# Mutating an antibody Fv against a winged helix-turn-helix domain

The target was a winged helix-turn-helix domain-containing protein from Planctomycetota: MTPNHRSNDPPTSAMAGRDMESSGLARMQRGRCLRAVIETPGLTAREIEDRTEVKAHKRLPELRQSGLVVNGPARVCRISGRRAMTWLPAKHATTSRGDCA

The starting Fv, numbered sequentially along each chain: VH: EVQLQESGPSLVKPSQTLSLTCSVTGDTSKIYQLSWIRKFPGNKLEYMGYINDEGDTYYHPSLKSRISITRDTSKNQYYLQLNSVTTEDTATYYCASLSRGVWGAGTTVTVSS VL: DIVLTQSPATLSVTPGDSVSLSCRASQSIGLDLHWYQQKSHESPRLLIKYASRRMSGIPSRFSGSGSGTDFTLSINSVETEDFGMYFCQQSREMPFTFGGGTKLEIK

Structure prediction before any mutation:
């Protein structure tokens, strides 16, 4: 939780069952994206979407926020032909001495 | 679903410019990048280049001095020009969306006097 | 350029046989290898994406395996409609390249 949170209250709880089902789907999709990044570091989001068939543009920032992936050098995307940032596994993804201790 | 169809002359004389059109029908919103590929006699395939949905291009280095790929968004058409052709440019030419796995039917072009 | 070498060049089989087609890359391409079928007078048909992902509508007798430099397309119990050319294509780096093909023909 960052110190600059403006609000993290959900606007409504009427959809709690759907929220839990959606959160399970999103967790599975994040898992697919993370596996793709680990198997093939340096893909763009569009390349990951092509490989995994999930919306990587939404999932990859979530993985970055969780410390599991980082951005790498930009390059021309092989799917779109446009320059885009690449995605890499976080170095020492589970063990940063300053973060994990 | 999307469909691709190549058209243009079947015979071109050496030193002339080969010009082909790729017409796209169906759901054109799914074409991010349109590629041109050619198949030589003997079944060797060569990737020639692409144009993307912003008009940026890539050209195979061996063709860069004489190839041009363009598009007309209002017509959903893509164009290949290959200048200064020789008999070695005789091939079947395809347009394709490789990420979608969709290819046109191909058009055979013979370069001959 | 990354060279893809396919073997054998020709594979003569009887319907019902099971076969394997090889594609070898001149350098590692990870999983960025795709398989196509092309029959006479037809456009290429994408069978397998990313080494092992079978495309929708492709019969389950087709499967792909491999990573890095060595890749295999397998056809379990060849059917008469399977005869034709098969080629691999890499998408690891530009220019994209294709293998020289394997002709699957009736014995």
């Amino acid at each position: 939780m960052t110190p600059n949170h403006r609000s993290n209250d959900p606007p409504t709880s009427a959809m709690a069952g759907r929220d839990m089902e959606s959160s399970g789907l999103a967790r599975m999709q994040r898992g697919r994206c993370l596996r793709a990044v680990i198997e093939t570091p340096g893909l763009t989001a569009r390349e990951i979407e092509d490989r995994t068939e999930v919306k990587a543009h939404k999932r990859l920032p979530e993985l970055r926020q969780s410390g599991l992936v980082v951005n790498g050098p930009a390059r021309v995307c092989r799917i779109s032909g446009r320059r885009a940032m690449t995605w890499l596994p976080a170095k020492h993804a589970t063990t940063s001495r300053g973060d994990c201790a | 679903e999307v469909q691709l169809q190549e058209s243009g002359p079947s015979l071109v004389k050496p030193s002339q410019t080969l010009s082909l059109t790729c017409s796209v029908t169906g759901d054109t919103s799914k074409i991010y990048q349109l590629s041109w590929i050619r198949k030589f006699p003997g079944n060797k395939l060569e990737y020639m280049g692409y144009i993307n949905d912003e008009g940026d291009t890539y050209y195979h280095p061996s063709l860069k001095s004489r190839i041009s790929i363009t598009r007309d968004t209002s017509k959903n058409q893509y164009y290949l020009q290959l200048n200064s052709v020789t008999t070695e440019d005789t091939a079947t030419y395809y347009c394709a969306s490789l990420s979608r796995g969709v290819w046109g039917a191909g058009t055979t072009v013979t370069v001959s006097s | 350029d990354i060279v893809l070498t396919q073997s054998p060049a020709t594979l003569s089989v009887t319907p019902g046989d099971s076969v394997s087609l090889s594609c070898r890359a001149s350098q590692s391409i990870g999983l960025d290898l795709h398989w196509y079928q092309q029959k006479s007078h037809e456009s290429p048909r994408l069978l397998i994406k990313y080494a092992s992902r079978r495309m929708s509508g492709i019969p389950s007798r087709f499967s792909g395996s491999g990573s890095g430099t060595d890749f295999t397309l397998s056809i379990n119990s060849v059917e008469t409609e399977d005869f034709g050319m098969y080629f691999c294509q890499q998408s690891r780096e530009m220019p994209f390249t294709f293998g020289g093909g394997t002709k699957l023909e009736i014995k």

All structures and binding effects described here were predicted by a model and are not experimental results.

## Trial 1: VH N52A + VL Y50F

VH N52, in CDR-H2, hydrogen-bonded to the backbone of target S80 and G81. VL Y50, in CDR-L2, lay against target D50 and R51 and hydrogen-bonded to D50. The double mutant ranked far worse than the starting design and could not be placed reliably. Both mutations removed hydrogen-bonding groups, so either loss may have been responsible.

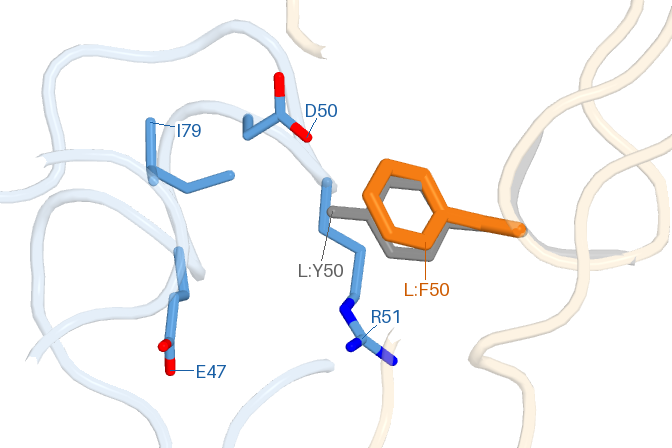
VL Y50F overlaid on the earlier pose near target E47, D50, R51 and I79, with the old side chain gray, the new one orange and the target blue. In every panel, a dashed line is a polar contact in that particular model; the discussion ignores those that don't recur across predictions.

## Trial 2: VL D32N + VL R92L

VL D32, in CDR-L1, formed a salt bridge with target R51, while the backbone of VL R92, in CDR-L3, hydrogen-bonded to target R78. The pair was computed to be strongly unfavorable, and its binding geometry was uncertain. Asparagine gave up the charge needed for the salt bridge, but that effect could not be separated from the effect of leucine.

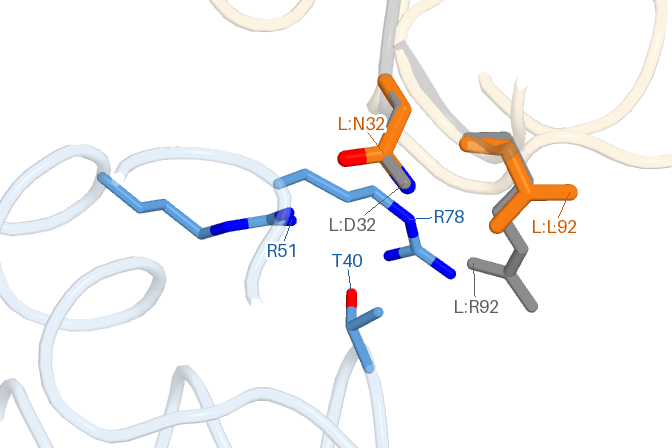
VL R92L and D32N superposed on the earlier pose, with target T40, R51 and R78.

## Trial 3: VH Y32W + VL F96L

VH Y32, in CDR-H1, rested against target R46 and hydrogen-bonded to it. VL F96, in CDR-L3, only grazed target R78. The ranking was essentially unchanged. The tryptophan touched target R46, I79 and S80 without the hydrogen bond, and the leucine made no lasting contact. Broader packing may have offset the losses.

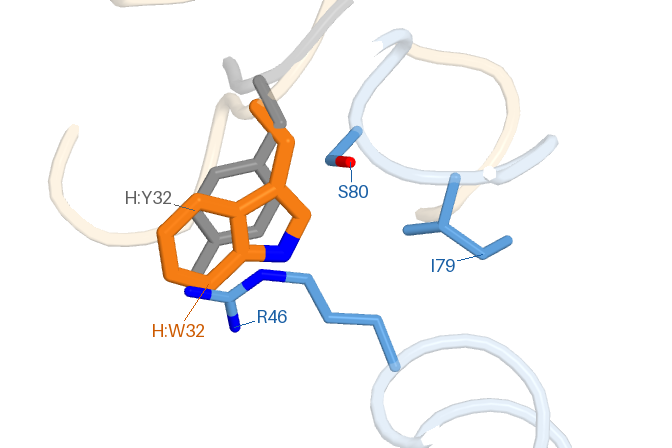
VH Y32W beside target R46, I79 and S80.

## Trial 4: VH S99Y

VH S99, in CDR-H3, sat against target I79. Tyrosine here ranked worse, and no dependable pose emerged. A plausible inference is that the space beside I79 suited a small side chain and could not take a ring.

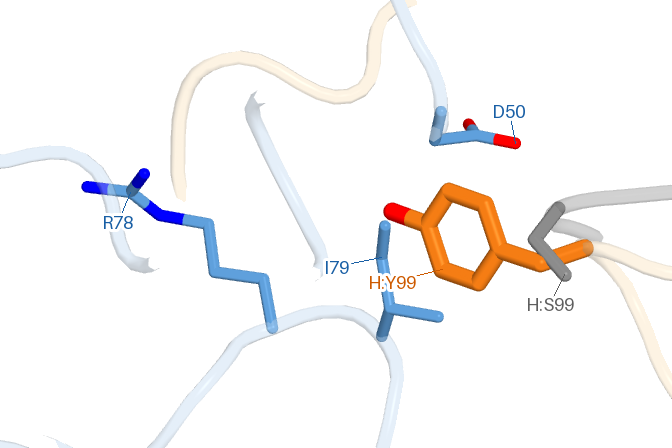
VH S99Y with target D50, R78 and I79.

## Trial 5: VL F96Y

This mutation added a hydroxyl to the VL ring that brushed target R78. It was computed to be about neutral. VL Y96 hydrogen-bonded to the R78 backbone, while VH Y32 lost its hydrogen bond to target R46, so the two changes may have cancelled.

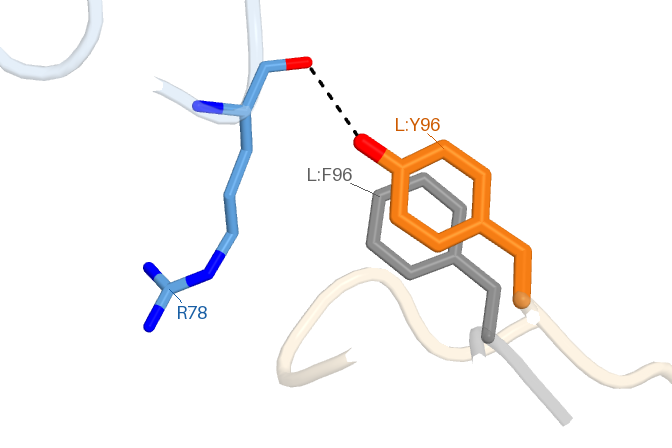
VL F96Y next to target R78.

## Trial 6: VH E54Y + VH S99I

VH E54, in CDR-H2, lay along target R82 and formed a salt bridge with it, and VH S99 touched target I79. Replacing both was computed to be highly unfavorable and left the complex poorly defined. The lost charge pair could have contributed, as could crowding at VH 99, which would agree with trial 4.

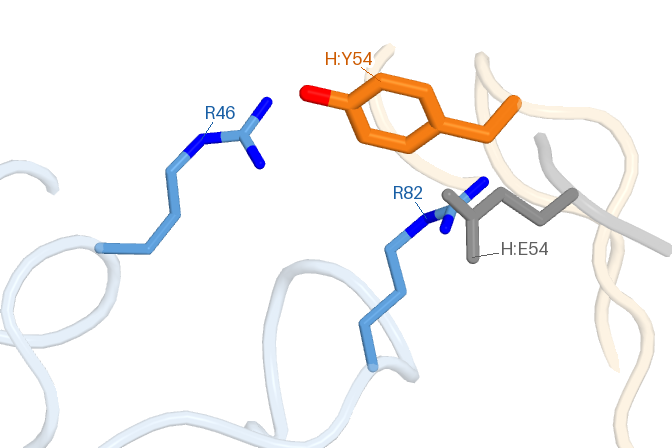
VH E54Y with target R46 and R82.

## Trial 7: VL D32E + VL S91K

VL D32 paired with target R51, and VL S91, in CDR-L3, had only marginal contact with target R78. The variant ranked about level with the starting design, which remained the current lead.

The longer VL E32 merely skimmed target L43 and R51, while VL K91 formed a salt bridge with target D50. VH Y32 switched its hydrogen bond from target R46 to E49, VH Q33 bonded to the target I79 backbone, and VH Y50 met target S80. However, VH N52 lost its bond to target G81 and VH D53 its salt bridge to target R82. Polar contacts seemed to have been exchanged with no net gain.

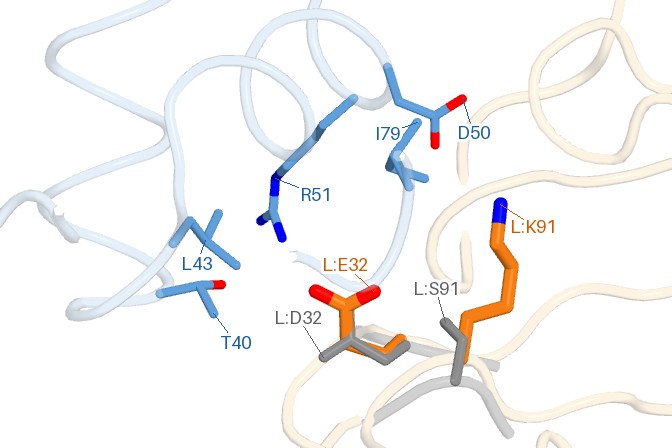
VL D32E and S91K among target T40, L43, D50, R51 and I79.

## Trial 8: VH Q33L

VH Q33, in CDR-H1, leaned against target I79. Leucine ranked far better, and this design became the current lead. VH L33 contacted both I79 and S80 of the target. The glutamine amide had made no hydrogen bond in the starting design, so a nonpolar group of similar size was probably easier to bury against this loop.

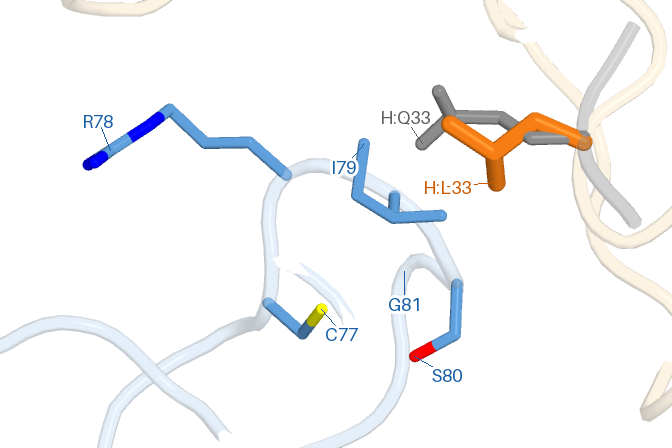
VH Q33L against target C77, R78, I79, S80 and G81.

## Trial 9: VH Y50N + VL Y50H

VH Y50, in CDR-H2, covered target G81, and VL Y50 engaged target D50 and R51. The variant ranked worse than the current lead. VH N50 had no persistent contact, and VL H50 kept only R51. Although VH L33 reached G81, backbone hydrogen bonds were lost from VH N52 to target S80 and from VL R53 to target R51. The smaller side chains probably left their sites underfilled.

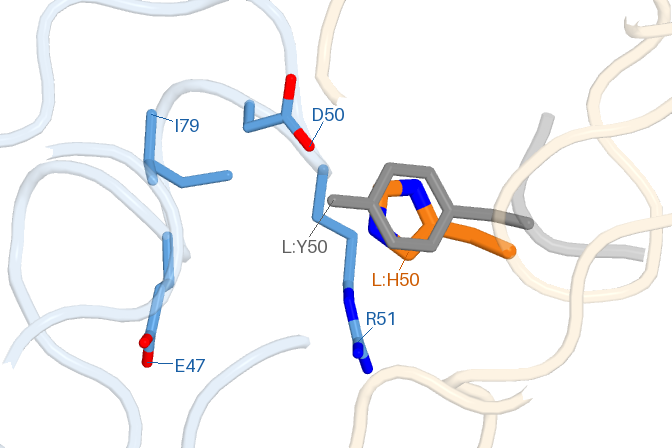
VL Y50H near target E47, D50, R51 and I79.

## Trial 10: VH L33F + VH Y50F

VH L33 touched target I79 and S80, and VH Y50 touched the adjoining G81. The two phenylalanines were computed to be very unfavorable. Yet VH F33 spanned target R78 through G81, VH F50 added target V76, and VL S91 closed against target R78. VH N52 did lose its bond to the target S80 backbone, but the contacts did not readily explain so large a decline.

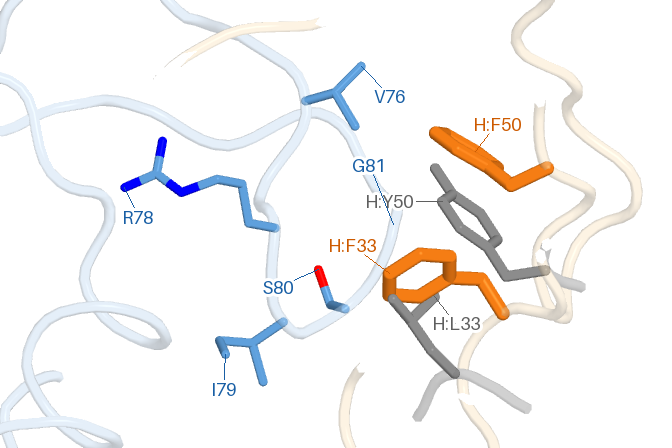
VH L33F and Y50F with target V76, R78, I79, S80 and G81.

## Trial 11: VL D32N + VL R92W

VL D32 still held its salt bridge to target R51, and VL R92 its backbone hydrogen bond to target R78. This combination ranked better and joined VH Q33L in the current lead.

VL W92 kept the backbone bond and settled against target T40 and R78. VL N32 only grazed R78, while VL L31 gained contact with R51. The R51 salt bridge was therefore dispensable in this setting. Tryptophan offers a broad face to an arginine, which may explain the contrast with leucine in trial 2, although that variant also lacked VH Q33L.

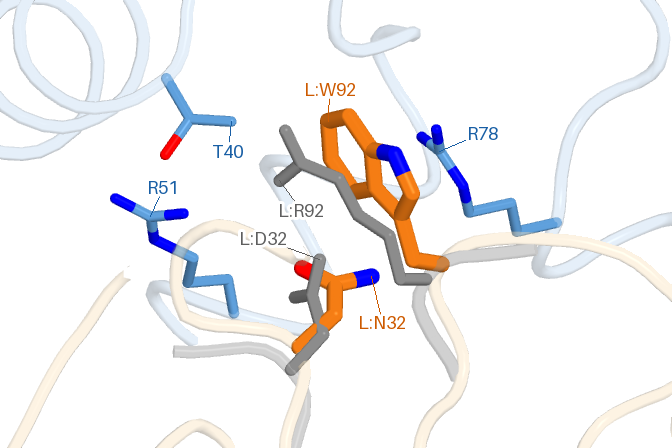
VL R92W and D32N with target T40, R51 and R78.

## Trial 12: VH N52T + VL S91R

VH N52 bonded to the backbone of target S80 and G81, whereas VL S91 scarcely reached target R78. These mutations were computed to be unfavorable. The Fv adopted a different pose, with VL R91 lying against target D50 in a salt bridge and VH T52 just brushing target R46. As in trial 1, losing the asparagine may have released the target loop, though neither trial changed it alone.

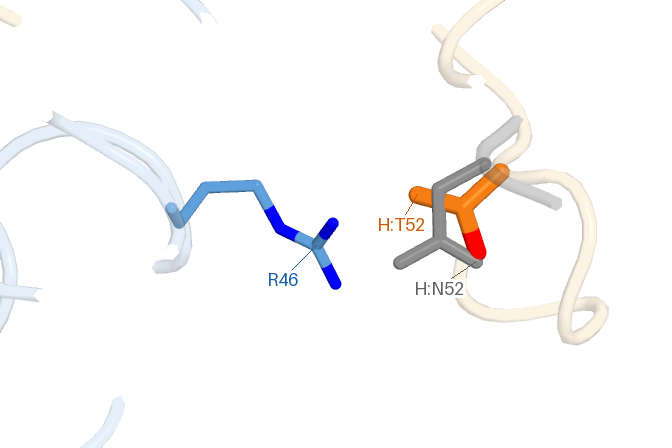
VH N52T near target R46, with the old binder superposed on the new pose.

## Trial 13: VH L33P + VL K49T

VH L33 contacted target I79 and S80, and the framework residue VL K49 formed a salt bridge with target D50. The variant ranked far worse.

In a shifted pose, VH P33 touched target I79 and G81, and VL T49 hydrogen-bonded to target R78. VH Y50 bonded to the G81 backbone and VL Y50 met target T40 and L43, but VH Y32 lost target R46 and I79. Proline's backbone constraint, the missing salt bridge, or both may have outweighed the gains.

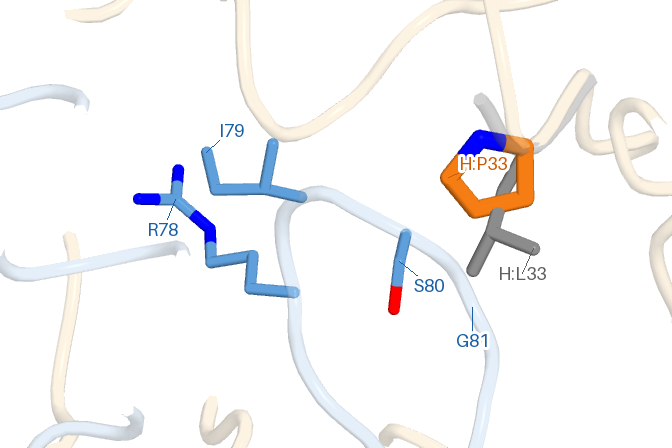
VH L33P with target R78, I79, S80 and G81, the old binder overlaid on the new pose.

## Trial 14: VL G30Y + VL L31F

In CDR-L1, VL G30 had no stable contact with the target, and VL L31 rested on target R51. The pair was computed to be favorable and was carried into the current lead.

The pose shifted, placing VL Y30 against target P41, G42 and L88, and VL F31 against target T40 and P41. VH L33 moved from target I79 and S80 to G81, which VH N52 now also lay against. VH Y50 gained target V76, and VH Y32 lost its bond to target R46. The rings likely helped by covering an uncharged patch, since proline and glycine present good surfaces for aromatic packing.

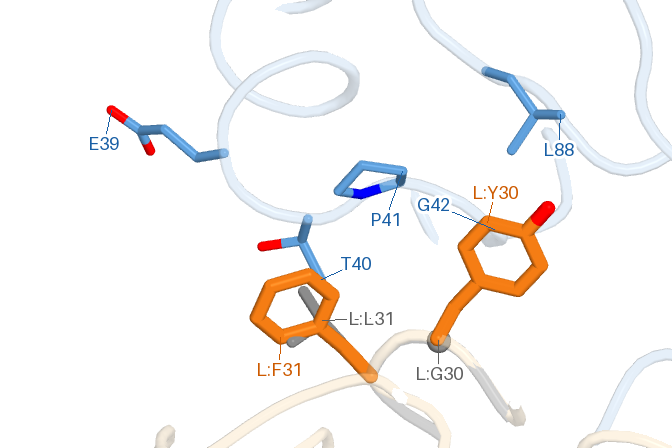
VL L31F and G30Y by target E39, T40, P41, G42 and L88, with the old binder aligned to the new pose.

## Trial 15: VH L33S + VL F31L

VH L33 now sat on target G81, and VL F31 on target T40 and P41. Shrinking both ranked worse. VH S33 hardly reached target S80 and G81, and VL L31 kept T40 but lost P41. VH Y50 regained G81, and VL Y50 again touched and hydrogen-bonded to target D50, but these contacts apparently did not make up for the reduced nonpolar packing.

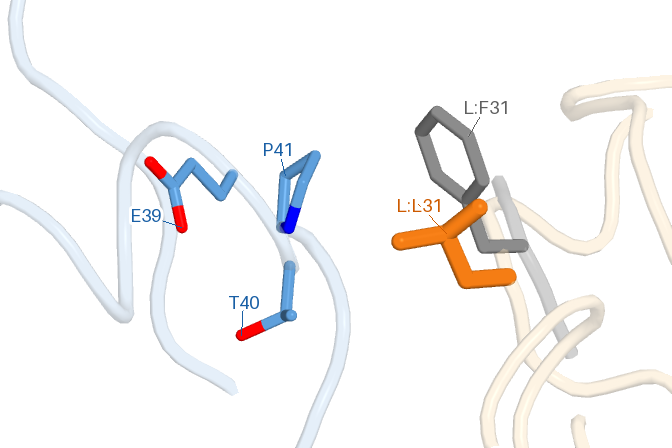
VL F31L beside target E39, T40 and P41.

## What the predictions favor against this target

The best design came from trial 14 and carried VH Q33L and VL G30Y + L31F + D32N + R92W. It ranked far better than the start and had a confidently predicted interface.

Its sequence was: VH: EVQLQESGPSLVKPSQTLSLTCSVTGDTSKIYLLSWIRKFPGNKLEYMGYINDEGDTYYHPSLKSRISITRDTSKNQYYLQLNSVTTEDTATYYCASLSRGVWGAGTTVTVSS VL: DIVLTQSPATLSVTPGDSVSLSCRASQSIYFNLHWYQQKSHESPRLLIKYASRRMSGIPSRFSGSGSGTDFTLSINSVETEDFGMYFCQQSWEMPFTFGGGTKLEIK

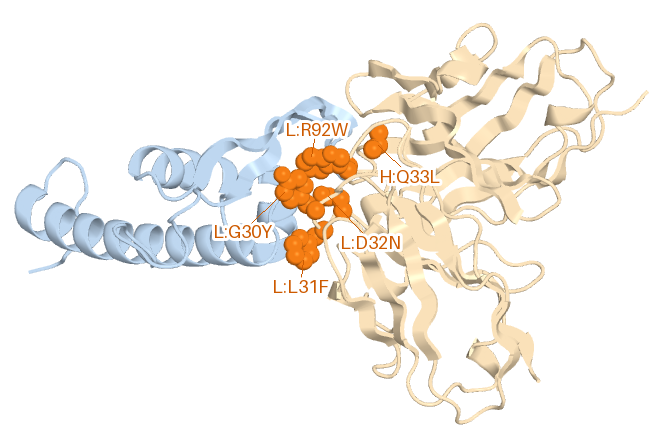
The final complex, with the target pale blue, the binder pale orange and side chains that differ from the start as orange spheres.

The predictions favored a medium-sized nonpolar side chain at VH 33, facing the target's I79–G81 loop. Leucine was the only mutation shown to help on its own, while variants with phenylalanine, proline or serine there fell behind, each alongside another mutation. Around it, the model favored keeping a small VH S99 against target I79, VH N52 bonded to the target G81 backbone, and acidic VH D53 and E54 paired with target R82.

In VL, the predictions favored aromatic residues at 30, 31 and 92. These covered target T40–G42 and L88, with W92 ultimately lying against target G42, P73, R75 and T86. Neutral VL N32 hydrogen-bonded to target R75 and the G42 backbone. VL Y50 hydrogen-bonded to target R78, which VL H34, S91 and F96 also surrounded, and VL K49 kept its salt bridge to target D50.

Bulk at VH 99 was disfavored. So were variants that replaced VH N52, VH E54, VL K49 or either chain's Y50, although these were never changed singly. Variants with a basic VL 91 gained a salt bridge to target D50 but no predicted benefit. Overall, the model favored added nonpolar coverage of the target's loops, with the polar anchors at target G81, R82 and D50 retained.